# Residue replacements in a nanobody against a bacterial thioredoxin domain-containing protein

Target, a bacterial thioredoxin domain-containing protein: MNRPFAAVEPLRSQIDALPGPALIEFGAPWCGYCLAAQPLLEAALAAYPNLPHVKIEDGPGRRLGRSFQVKLWPTLIFIAQGQELARLVRPTTVDEIVQALRRFPGQV

Starting nanobody (each chain is numbered sequentially): QVQLVESGGALVQPGGSLRLSCAASGFPFSDGVVRWYRQAPGKEREWVAGMFPELGIISYEDSVKGRFTISRDDARNTVYLQMNSLKPEDTAVYYCNVFLDEDYWGQGTQVTVSS

In silico complex, binder last:
Amino acid sequence: MNRPFAAVEPLRSQIDALPGPALIEFGAPWCGYCLAAQPLLEAALAAYPNLPHVKIEDGPGRRLGRSFQVKLWPTLIFIAQGQELARLVRPTTVDEIVQALRRFPGQV
Amino acid sequence: QVQLVESGGALVQPGGSLRLSCAASGFPFSDGVVRWYRQAPGKEREWVAGMFPELGIISYEDSVKGRFTISRDDARNTVYLQMNSLKPEDTAVYYCNVFLDEDYWGQGTQVTVSS
Repeated sequence: MNRPFAAVEPLRSQIDALPGPALIEFGAPWCGYCLAAQPLLEAALAAYPNLPHVKIEDGPGRRLGRSFQVKLWPTLIFIAQGQELARLVRPTTVDEIVQALRRFPGQV
Repeated sequence: QVQLVESGGALVQPGGSLRLSCAASGFPFSDGVVRWYRQAPGKEREWVAGMFPELGIISYEDSVKGRFTISRDDARNTVYLQMNSLKPEDTAVYYCNVFLDEDYWGQGTQVTVSS
């Protein structure tokens, strides 16, 4: 199941103002690597139903992706309290995502 | 002018429930990142719950998960914190906060959980 990209691109400062954990996924709807990552994300996130997961479209002139220095899609940013705890670029296994999720403090 | 007003704080016995309200004027809550914080005497202010309506995000600090619920009423431009199964360690002044272009704070409402 492939969730939709956010209708509105938030400011970097608004992302940094989120107090709890979040997964920010940068990509594009036509991106093959992004589509390939969706079943991996679904499997890994099955144990984390309360973790916010936001898909942000990236491309030329997209300020949020530039602020995170996103270069390849998909890029997964694991963030809490304005701090990037981990990132994954083009993950190929569920385990990579699970290990990154473990970087979140406490229970997610 | 941006203004936040909390209400609903009270003295309650352990195991009880309270609903806190945060009424906003000068902006709609949907424009910002809404947060509830609390501060117990002699301790640092700590985050409790947060909401970012534009992205559909709601999150909770671990010690309140399953007991506290954040919600909103758009018609009244008000955010709520429903607090159930209250414990003495929940005793604190509770503050509503919104981040727009900077932080805006309410004055706080006292919650006391004691026998």

All structures and outcomes below are model predictions, not experimental results.

## Val33→Pro and Glu54→Leu

In the presence of Val33→Pro in CDR1 and Glu54→Leu in CDR2, predicted binding appeared greatly diminished relative to the starting design. Val33 had rested against target Gln14, Ala17 and Leu18, whereas Glu54 only grazed target Val8. The mutant could not be placed reliably on the target. Proline restricts the backbone and may have distorted this contact, but the two replacements were not separated.

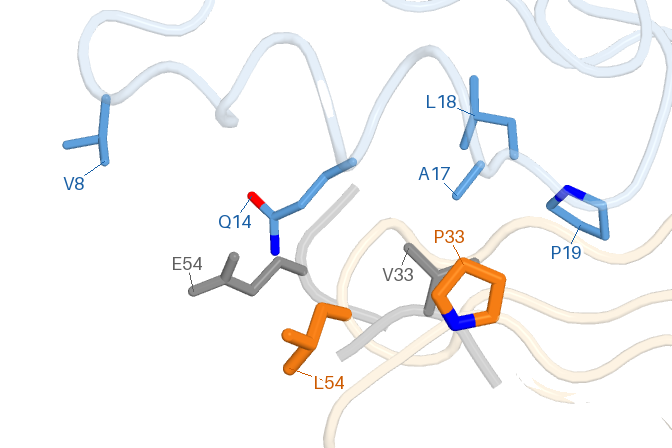
Val33→Pro and Glu54→Leu near target Val8, Gln14, Ala17 and Leu18, with old side chains in gray, new ones in orange and target residues in blue. These views use one predicted model apiece and draw its polar contacts as dashes; the text counts only contacts that most of the models share.

## Phe99→Val

The CDR3 mutant Phe99→Val looked like a step backward in predicted binding. Phe99 had lain against Ser13, Gln14 and Ala17 of a target helix. Valine still reached Ser13 and Ala17, and backbone hydrogen bonds formed from binder Val99 to target Gln14 and from binder Leu100 to target Ser13. However, binder Val33, Arg35 and Trp47 lost contact with target Leu18, Pro19 and Gly20, respectively. The shorter side chain may have shifted the binder's seating, and the starting design remained the lead.

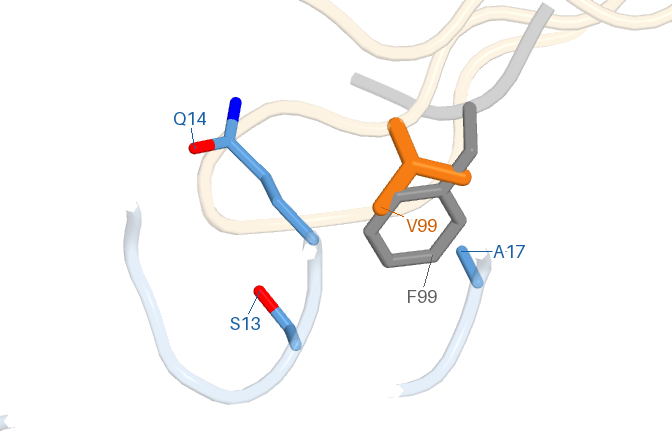
Phe99→Val beside target Ser13, Gln14 and Ala17.

## Leu55→Arg and Ser59→Arg

After Leu55→Arg and Ser59→Arg in CDR2, the binder was predicted to hold the target far more loosely than the current lead did. Leu55 had made nonpolar contacts with target Pro10 and Val54, and Ser59 had only brushed target Gly20. No dependable complex emerged. A charge on the nonpolar patch or extra bulk near Gly20 could have been responsible.

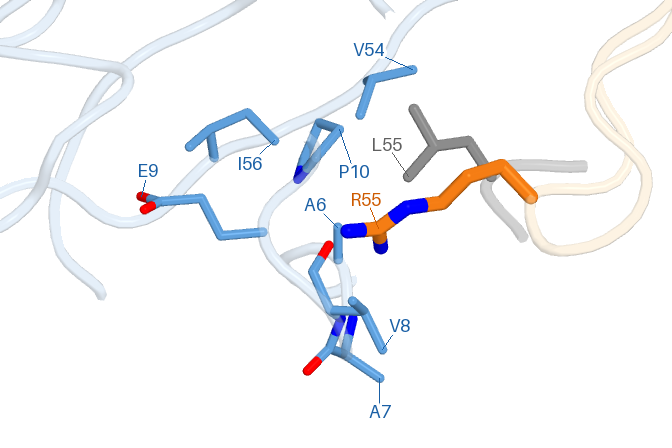
Leu55→Arg, with the mutant laid onto the earlier design's pose, near target Val8, Pro10 and Val54.

## Pro28→Thr and Leu55→Tyr

With Pro28→Thr in CDR1 and Leu55→Tyr in CDR2, the target was predicted to find the binder a tighter partner. Position 28 made no lasting target contact in either form. Tyr55 kept the leucine's contacts with target Pro10 and Val54, reached Ala6 and hydrogen-bonded to the backbone of Val8. A ring with a polar tip plausibly suited this nonpolar patch bordered by exposed backbone, although a contribution from Thr28 could not be excluded. Both replacements were carried forward.

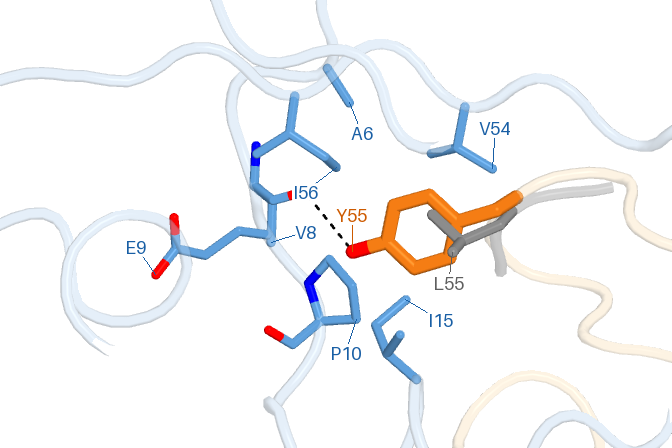
Leu55→Tyr among target Ala6, Val8, Pro10 and Val54.

## Arg35→Lys and Phe99→Met

Grafting Arg35→Lys in CDR1 and Phe99→Met in CDR3 onto the current lead greatly loosened its predicted grip. Like arginine, Lys35 hydrogen-bonded to the backbone of target Ala17 and touched Pro19, while Met99 retained the contacts with target Ser13, Gln14 and Ala17. Binder Leu100 gained a backbone hydrogen bond to target Gln14, but framework Trp47 lost target Gly20 and framework Asp62 lost target Gln107. The local contacts did not explain so large a decline, though these more distant losses suggested a subtle change in seating.

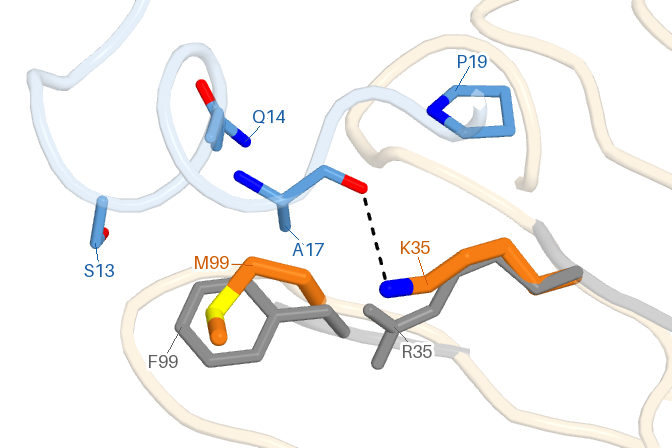
Arg35→Lys and Phe99→Met beside target Ser13, Gln14, Ala17 and Pro19.

## Gly56→Glu and Ile57→Tyr

The CDR2 mutant carrying Gly56→Glu and Ile57→Tyr behaved as an improved binder in the model. Gly56 had made no steady contact, whereas Glu56 lay against target Arg3 and formed a salt bridge with it. Ile57 had touched target Leu18, Pro52 and Val54. Tyr57 gave up Val54 but added Pro19, Ala22 and a hydrogen bond to the backbone of Gly20.

Elsewhere, binder Tyr55 reached target Ile56, and the backbone of binder Leu100 bonded to target Gln14. Charge pairing and broader ring contact could each have helped, and both replacements entered the current lead.

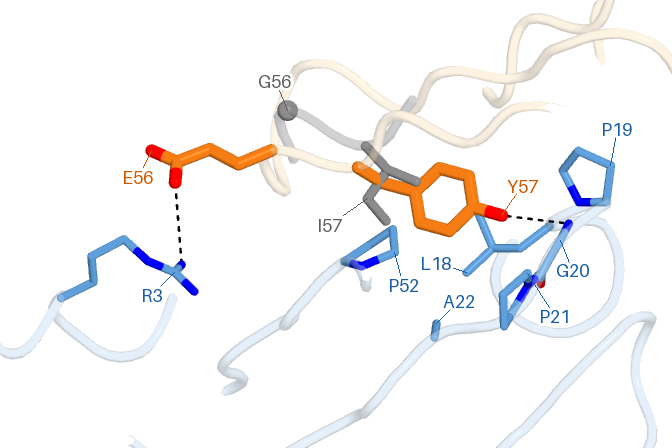
Gly56→Glu and Ile57→Tyr with target Arg3, Leu18, Pro19, Gly20, Ala22 and Pro52.

## Arg35→Thr and Gly50→His

With Arg35→Thr in CDR1 and Gly50→His in CDR2, modelled binding appeared sharply diminished. Arg35 had bonded to the backbone of target Ala17 and lain against Pro19, which binder Gly50 also skimmed. The model did not settle on a binding arrangement. Threonine was probably too short to supply the bond, and histidine may have crowded Pro19.

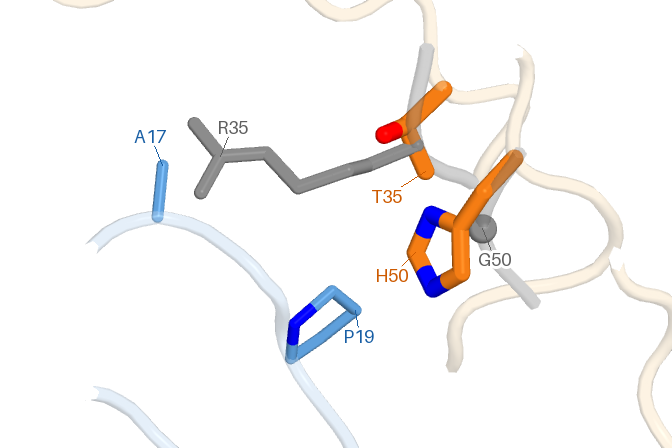
Arg35→Thr and Gly50→His near target Ala17 and Pro19.

## Pro53→Ala

The CDR2 mutant Pro53→Ala looked like an improvement in predicted binding. Neither residue made a persistent contact with the target, so contacts did not explain the gain. Removing the proline ring may have let the loop position binder Phe52, Tyr55 and Tyr57 with less strain. This mutant became the current lead.

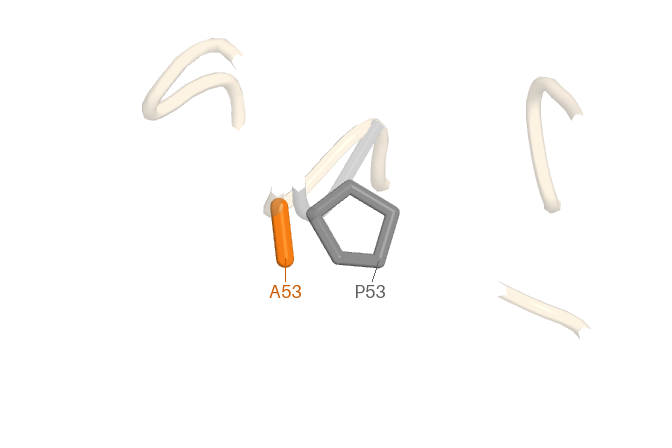
Pro53→Ala, with no target residue close enough to be drawn.

## Arg35→His and Tyr57→Phe

After Arg35→His in CDR1 and Tyr57→Phe in CDR2, the binder's computed hold was much looser than that of the current lead. The original side chains had hydrogen-bonded to the target backbone at Ala17 and Gly20, respectively, and both had touched Pro19. The mutant's position on the target was uncertain. Histidine lacks arginine's reach and phenylalanine lacks tyrosine's hydroxyl, so both bonds may have been forfeited.

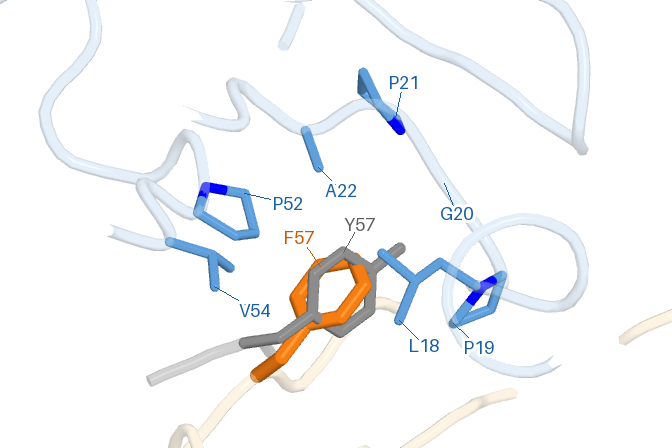
Tyr57→Phe near target Leu18, Pro19, Gly20, Ala22 and Pro52.

## Phe52→Gln and Tyr57→Leu

Engineering Phe52→Gln and Tyr57→Leu into CDR2 gave the target a far looser predicted partner. Phe52 had covered target Pro10, Gln14 and Leu18, but glutamine kept only Gln14. Leu57 touched target Leu18, Pro52 and Val54, as the original isoleucine had, and lost Pro19, Ala22 and the bond to Gly20.

Binder Tyr55 also lost target Ala6 and Ile56, and binder Glu56 no longer lay against target Arg3. A new bond from Tyr55 to the backbone of target Glu9 and a contact between binder Ser59 and target Gly20 did not compensate. Removing both rings probably left too much nonpolar surface uncovered.

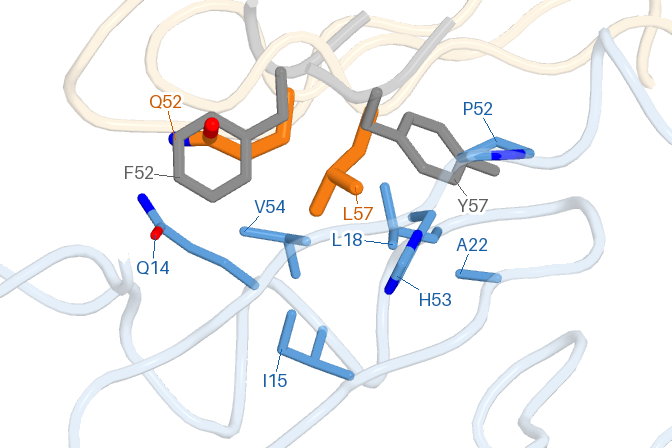
Phe52→Gln and Tyr57→Leu near target Gln14, Leu18, Pro52 and Val54.

## Gly50→Asp and Leu100→Gly

Adding Gly50→Asp in CDR2 and Leu100→Gly in CDR3 to the current lead severely loosened its modelled grip. Gly50 had sat just within reach of target Pro19, and Leu100 had bonded through its backbone to target Gln14. No reliable bound structure was obtained. Aspartate may have forced bulk and charge against Pro19, while glycine may have made CDR3 too flexible.

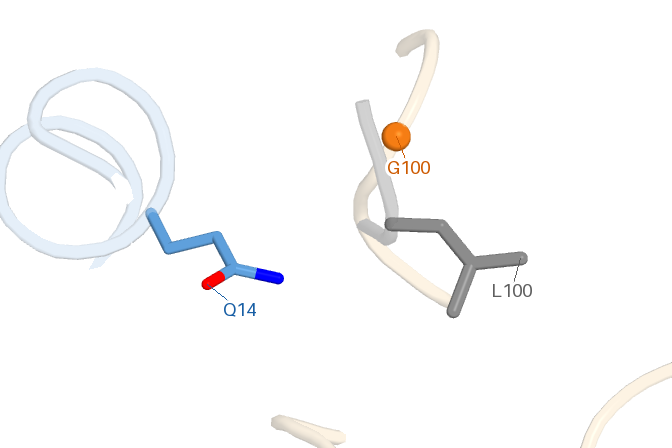
Leu100→Gly, with the mutant laid onto the earlier design's pose, near target Gln14.

## Asp101→Glu

The CDR3 mutant Asp101→Glu behaved, in the prediction, as a binder about equivalent to the current lead. Asp101 had made no steady contact, while the longer glutamate reached target Leu11. An acidic side chain probably gained little from touching a leucine, and the replacement was not retained.

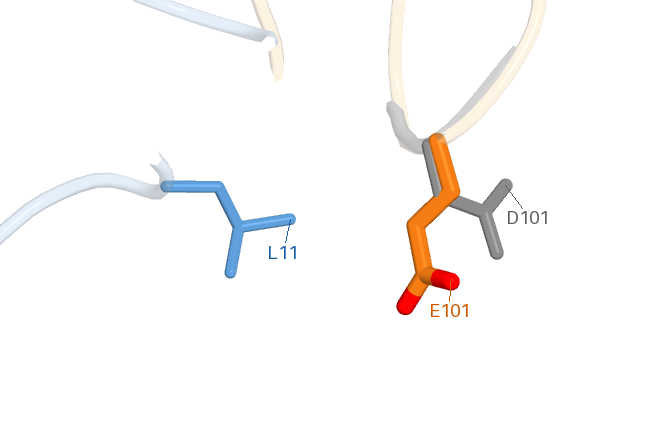
Asp101→Glu beside target Leu11.

## Phe52→Asn and Leu100→Asn

In the presence of Phe52→Asn in CDR2 and Leu100→Asn in CDR3, computed binding appeared greatly diminished. The binder adopted a different pose, abandoning the contacts of Phe52 with target Pro10, Gln14 and Leu18 and the bond from Leu100 to Gln14. Asn52 instead bonded to the backbone of target Arg103, which Asn100 only grazed. Together with the Gln52 mutant, this suggested that a polar amide could not stand in for the ring, although neither replacement was tested alone.

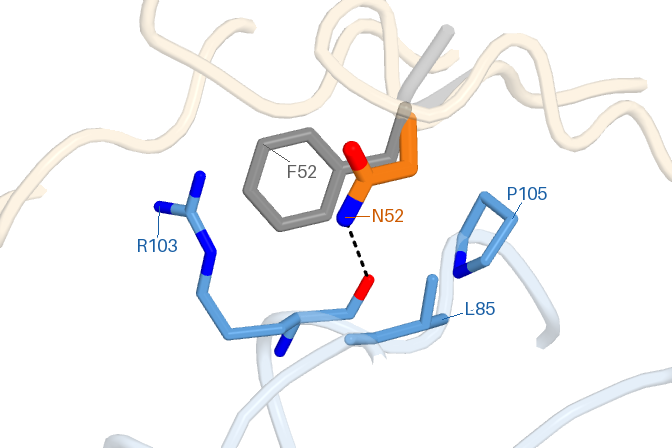
Phe52→Asn, with the old binder laid onto the new pose, near target Leu85, Arg103 and Pro105.

## Tyr57→Asn

The CDR2 mutant Tyr57→Asn looked like a large step backward in predicted binding. Tyr57 had spanned target Leu18, Pro19, Ala22 and Pro52 while bonding to the backbone of Gly20, and the mutant yielded no trustworthy complex. Asparagine can form hydrogen bonds but was probably too short and polar to fill this site. As a single replacement, it showed directly that the current lead depended on position 57.

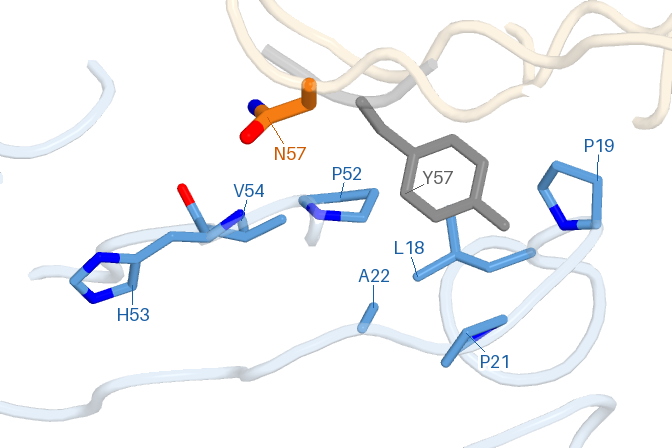
Tyr57→Asn near target Leu18, Pro19, Ala22 and Pro52.

## Phe99→Lys

After Phe99→Lys in CDR3, the binder was expected to hold the target about as tightly as the current lead did. Lysine preserved the contacts with target Ser13, Gln14 and Ala17. Its backbone bonded to Gln14, while binder Leu100 lost its own bond to that residue and binder Val33 lost target Ala17. Lysine's long aliphatic stem apparently substituted for the ring where the short valine had not. This hinted that Lys35 had caused the decline of the Lys35/Met99 mutant, without proving it. Phe99 was kept.

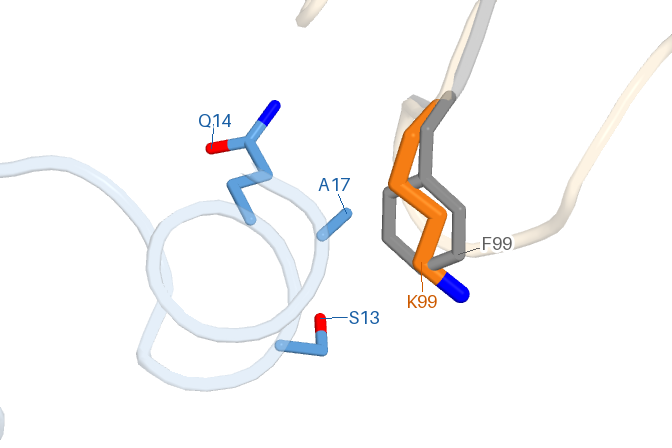
Phe99→Lys beside target Ser13, Gln14 and Ala17.

## Gly50→Tyr and Tyr55→Val

With Gly50→Tyr and Tyr55→Val built into CDR2, the target was predicted to find the binder a much looser partner. Gly50 had lightly touched target Pro19. Tyr55 had contacted target Ala6, Val8, Glu9, Pro10, Val54 and Ile56 and bonded to the backbone of Val8. The mutant could not be positioned with confidence. Valine could neither cover that surface nor supply a hydroxyl, and a ring at position 50 may have obstructed the approach to Pro19.

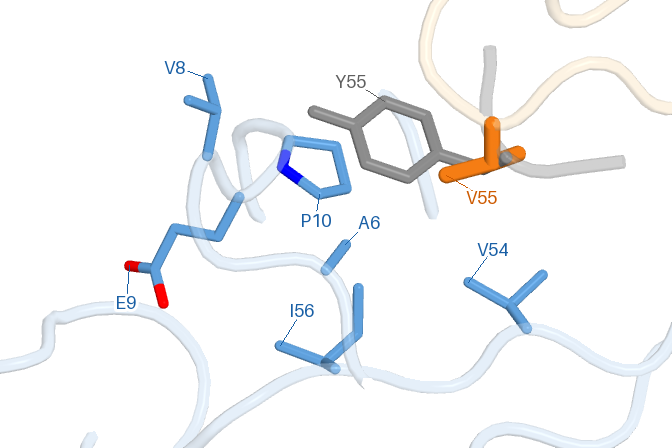
Tyr55→Val near target Ala6, Val8, Glu9, Pro10, Val54 and Ile56.

## Asp31→Leu

Grafting Asp31→Leu into CDR1 of the current lead left its predicted grip essentially unchanged. Both residues hydrogen-bonded to target Gln14 through their own backbone, which probably made the side chain unimportant. Asp31 was retained.

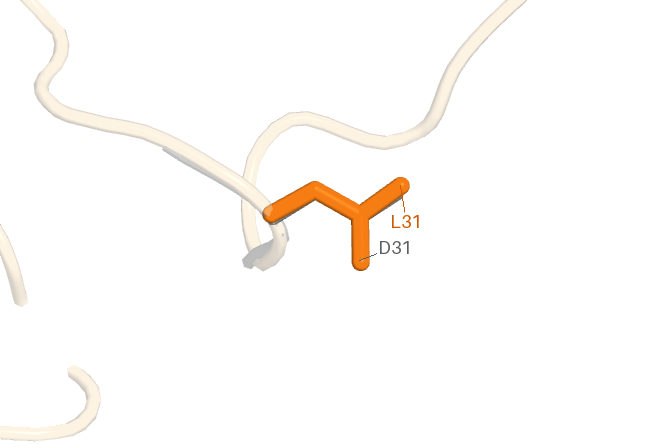
Asp31→Leu, with no target residue close enough to be drawn.

## Gly32→Glu

The CDR1 mutant Gly32→Glu behaved as a compromised binder in the model. Glycine and glutamate both made only marginal contact with target Gln14, but the backbone bond from binder Leu100 to Gln14 disappeared. The added side chain may have disturbed the neighboring loops without gaining a useful interaction, and it was not carried forward.

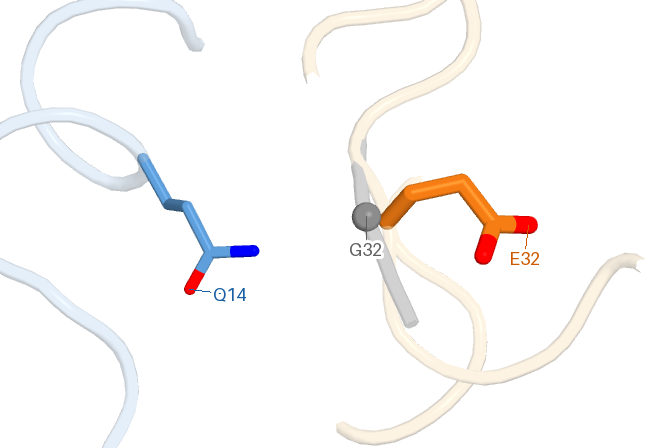
Gly32→Glu beside target Gln14.

## Final design

The best design was the lead established by Pro53→Ala, which also carried Pro28→Thr, Leu55→Tyr, Gly56→Glu and Ile57→Tyr. Its predicted binding was far better than that of the starting design, and its interface was modelled with confidence.

Final sequence: QVQLVESGGALVQPGGSLRLSCAASGFTFSDGVVRWYRQAPGKEREWVAGMFAEYEYISYEDSVKGRFTISRDDARNTVYLQMNSLKPEDTAVYYCNVFLDEDYWGQGTQVTVSS

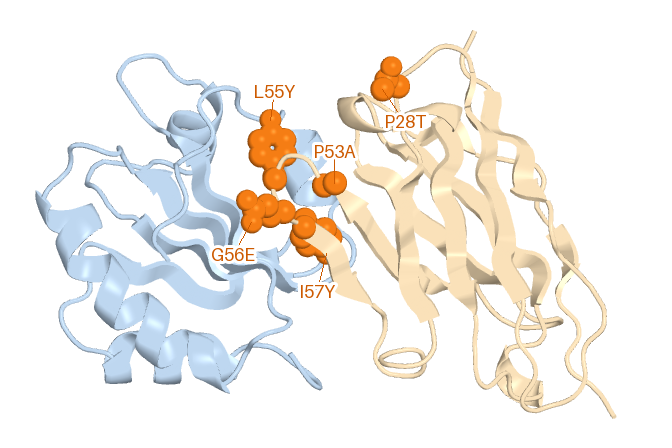
The final complex, with the target in pale blue, the binder in pale orange and the side chains that differ from the start as orange spheres.

## What the predictions favored

The predictions favored aromatic CDR2 side chains over the target's nonpolar surface: Phe52 on target Pro10 and Leu18, Tyr55 around Pro10 and Val54, and Tyr57 between Leu18 and Pro52. The tyrosines also bonded to exposed target backbone at Val8 and Gly20, and binder Glu56 paired with target Arg3. Beside them, alanine was preferred to proline at binder position 53.

Along the target helix bearing Ser13, Gln14 and Ala17, the favored binder had a nonpolar Val33, a large or long side chain at position 99, and Arg35 reaching the Ala17 backbone. Binder residues 31 and 100 bonded to Gln14 through their backbone, and the replacements tried at 31 and 101 made little difference. From the framework, Trp47 covered target Pro19 and Gly20, while Asp62 and Lys65 bonded to the backbone of target Gln107.

The clearest replacements to avoid in the binder were a small polar residue at 57, valine at 99 and glutamate at 32. Every mutant that replaced Arg35, Gly50 or Phe52 was also predicted to bind far worse, as were those with Pro33, Arg55 or Val55. Each of these carried a second replacement, so the case against any one of them was less certain.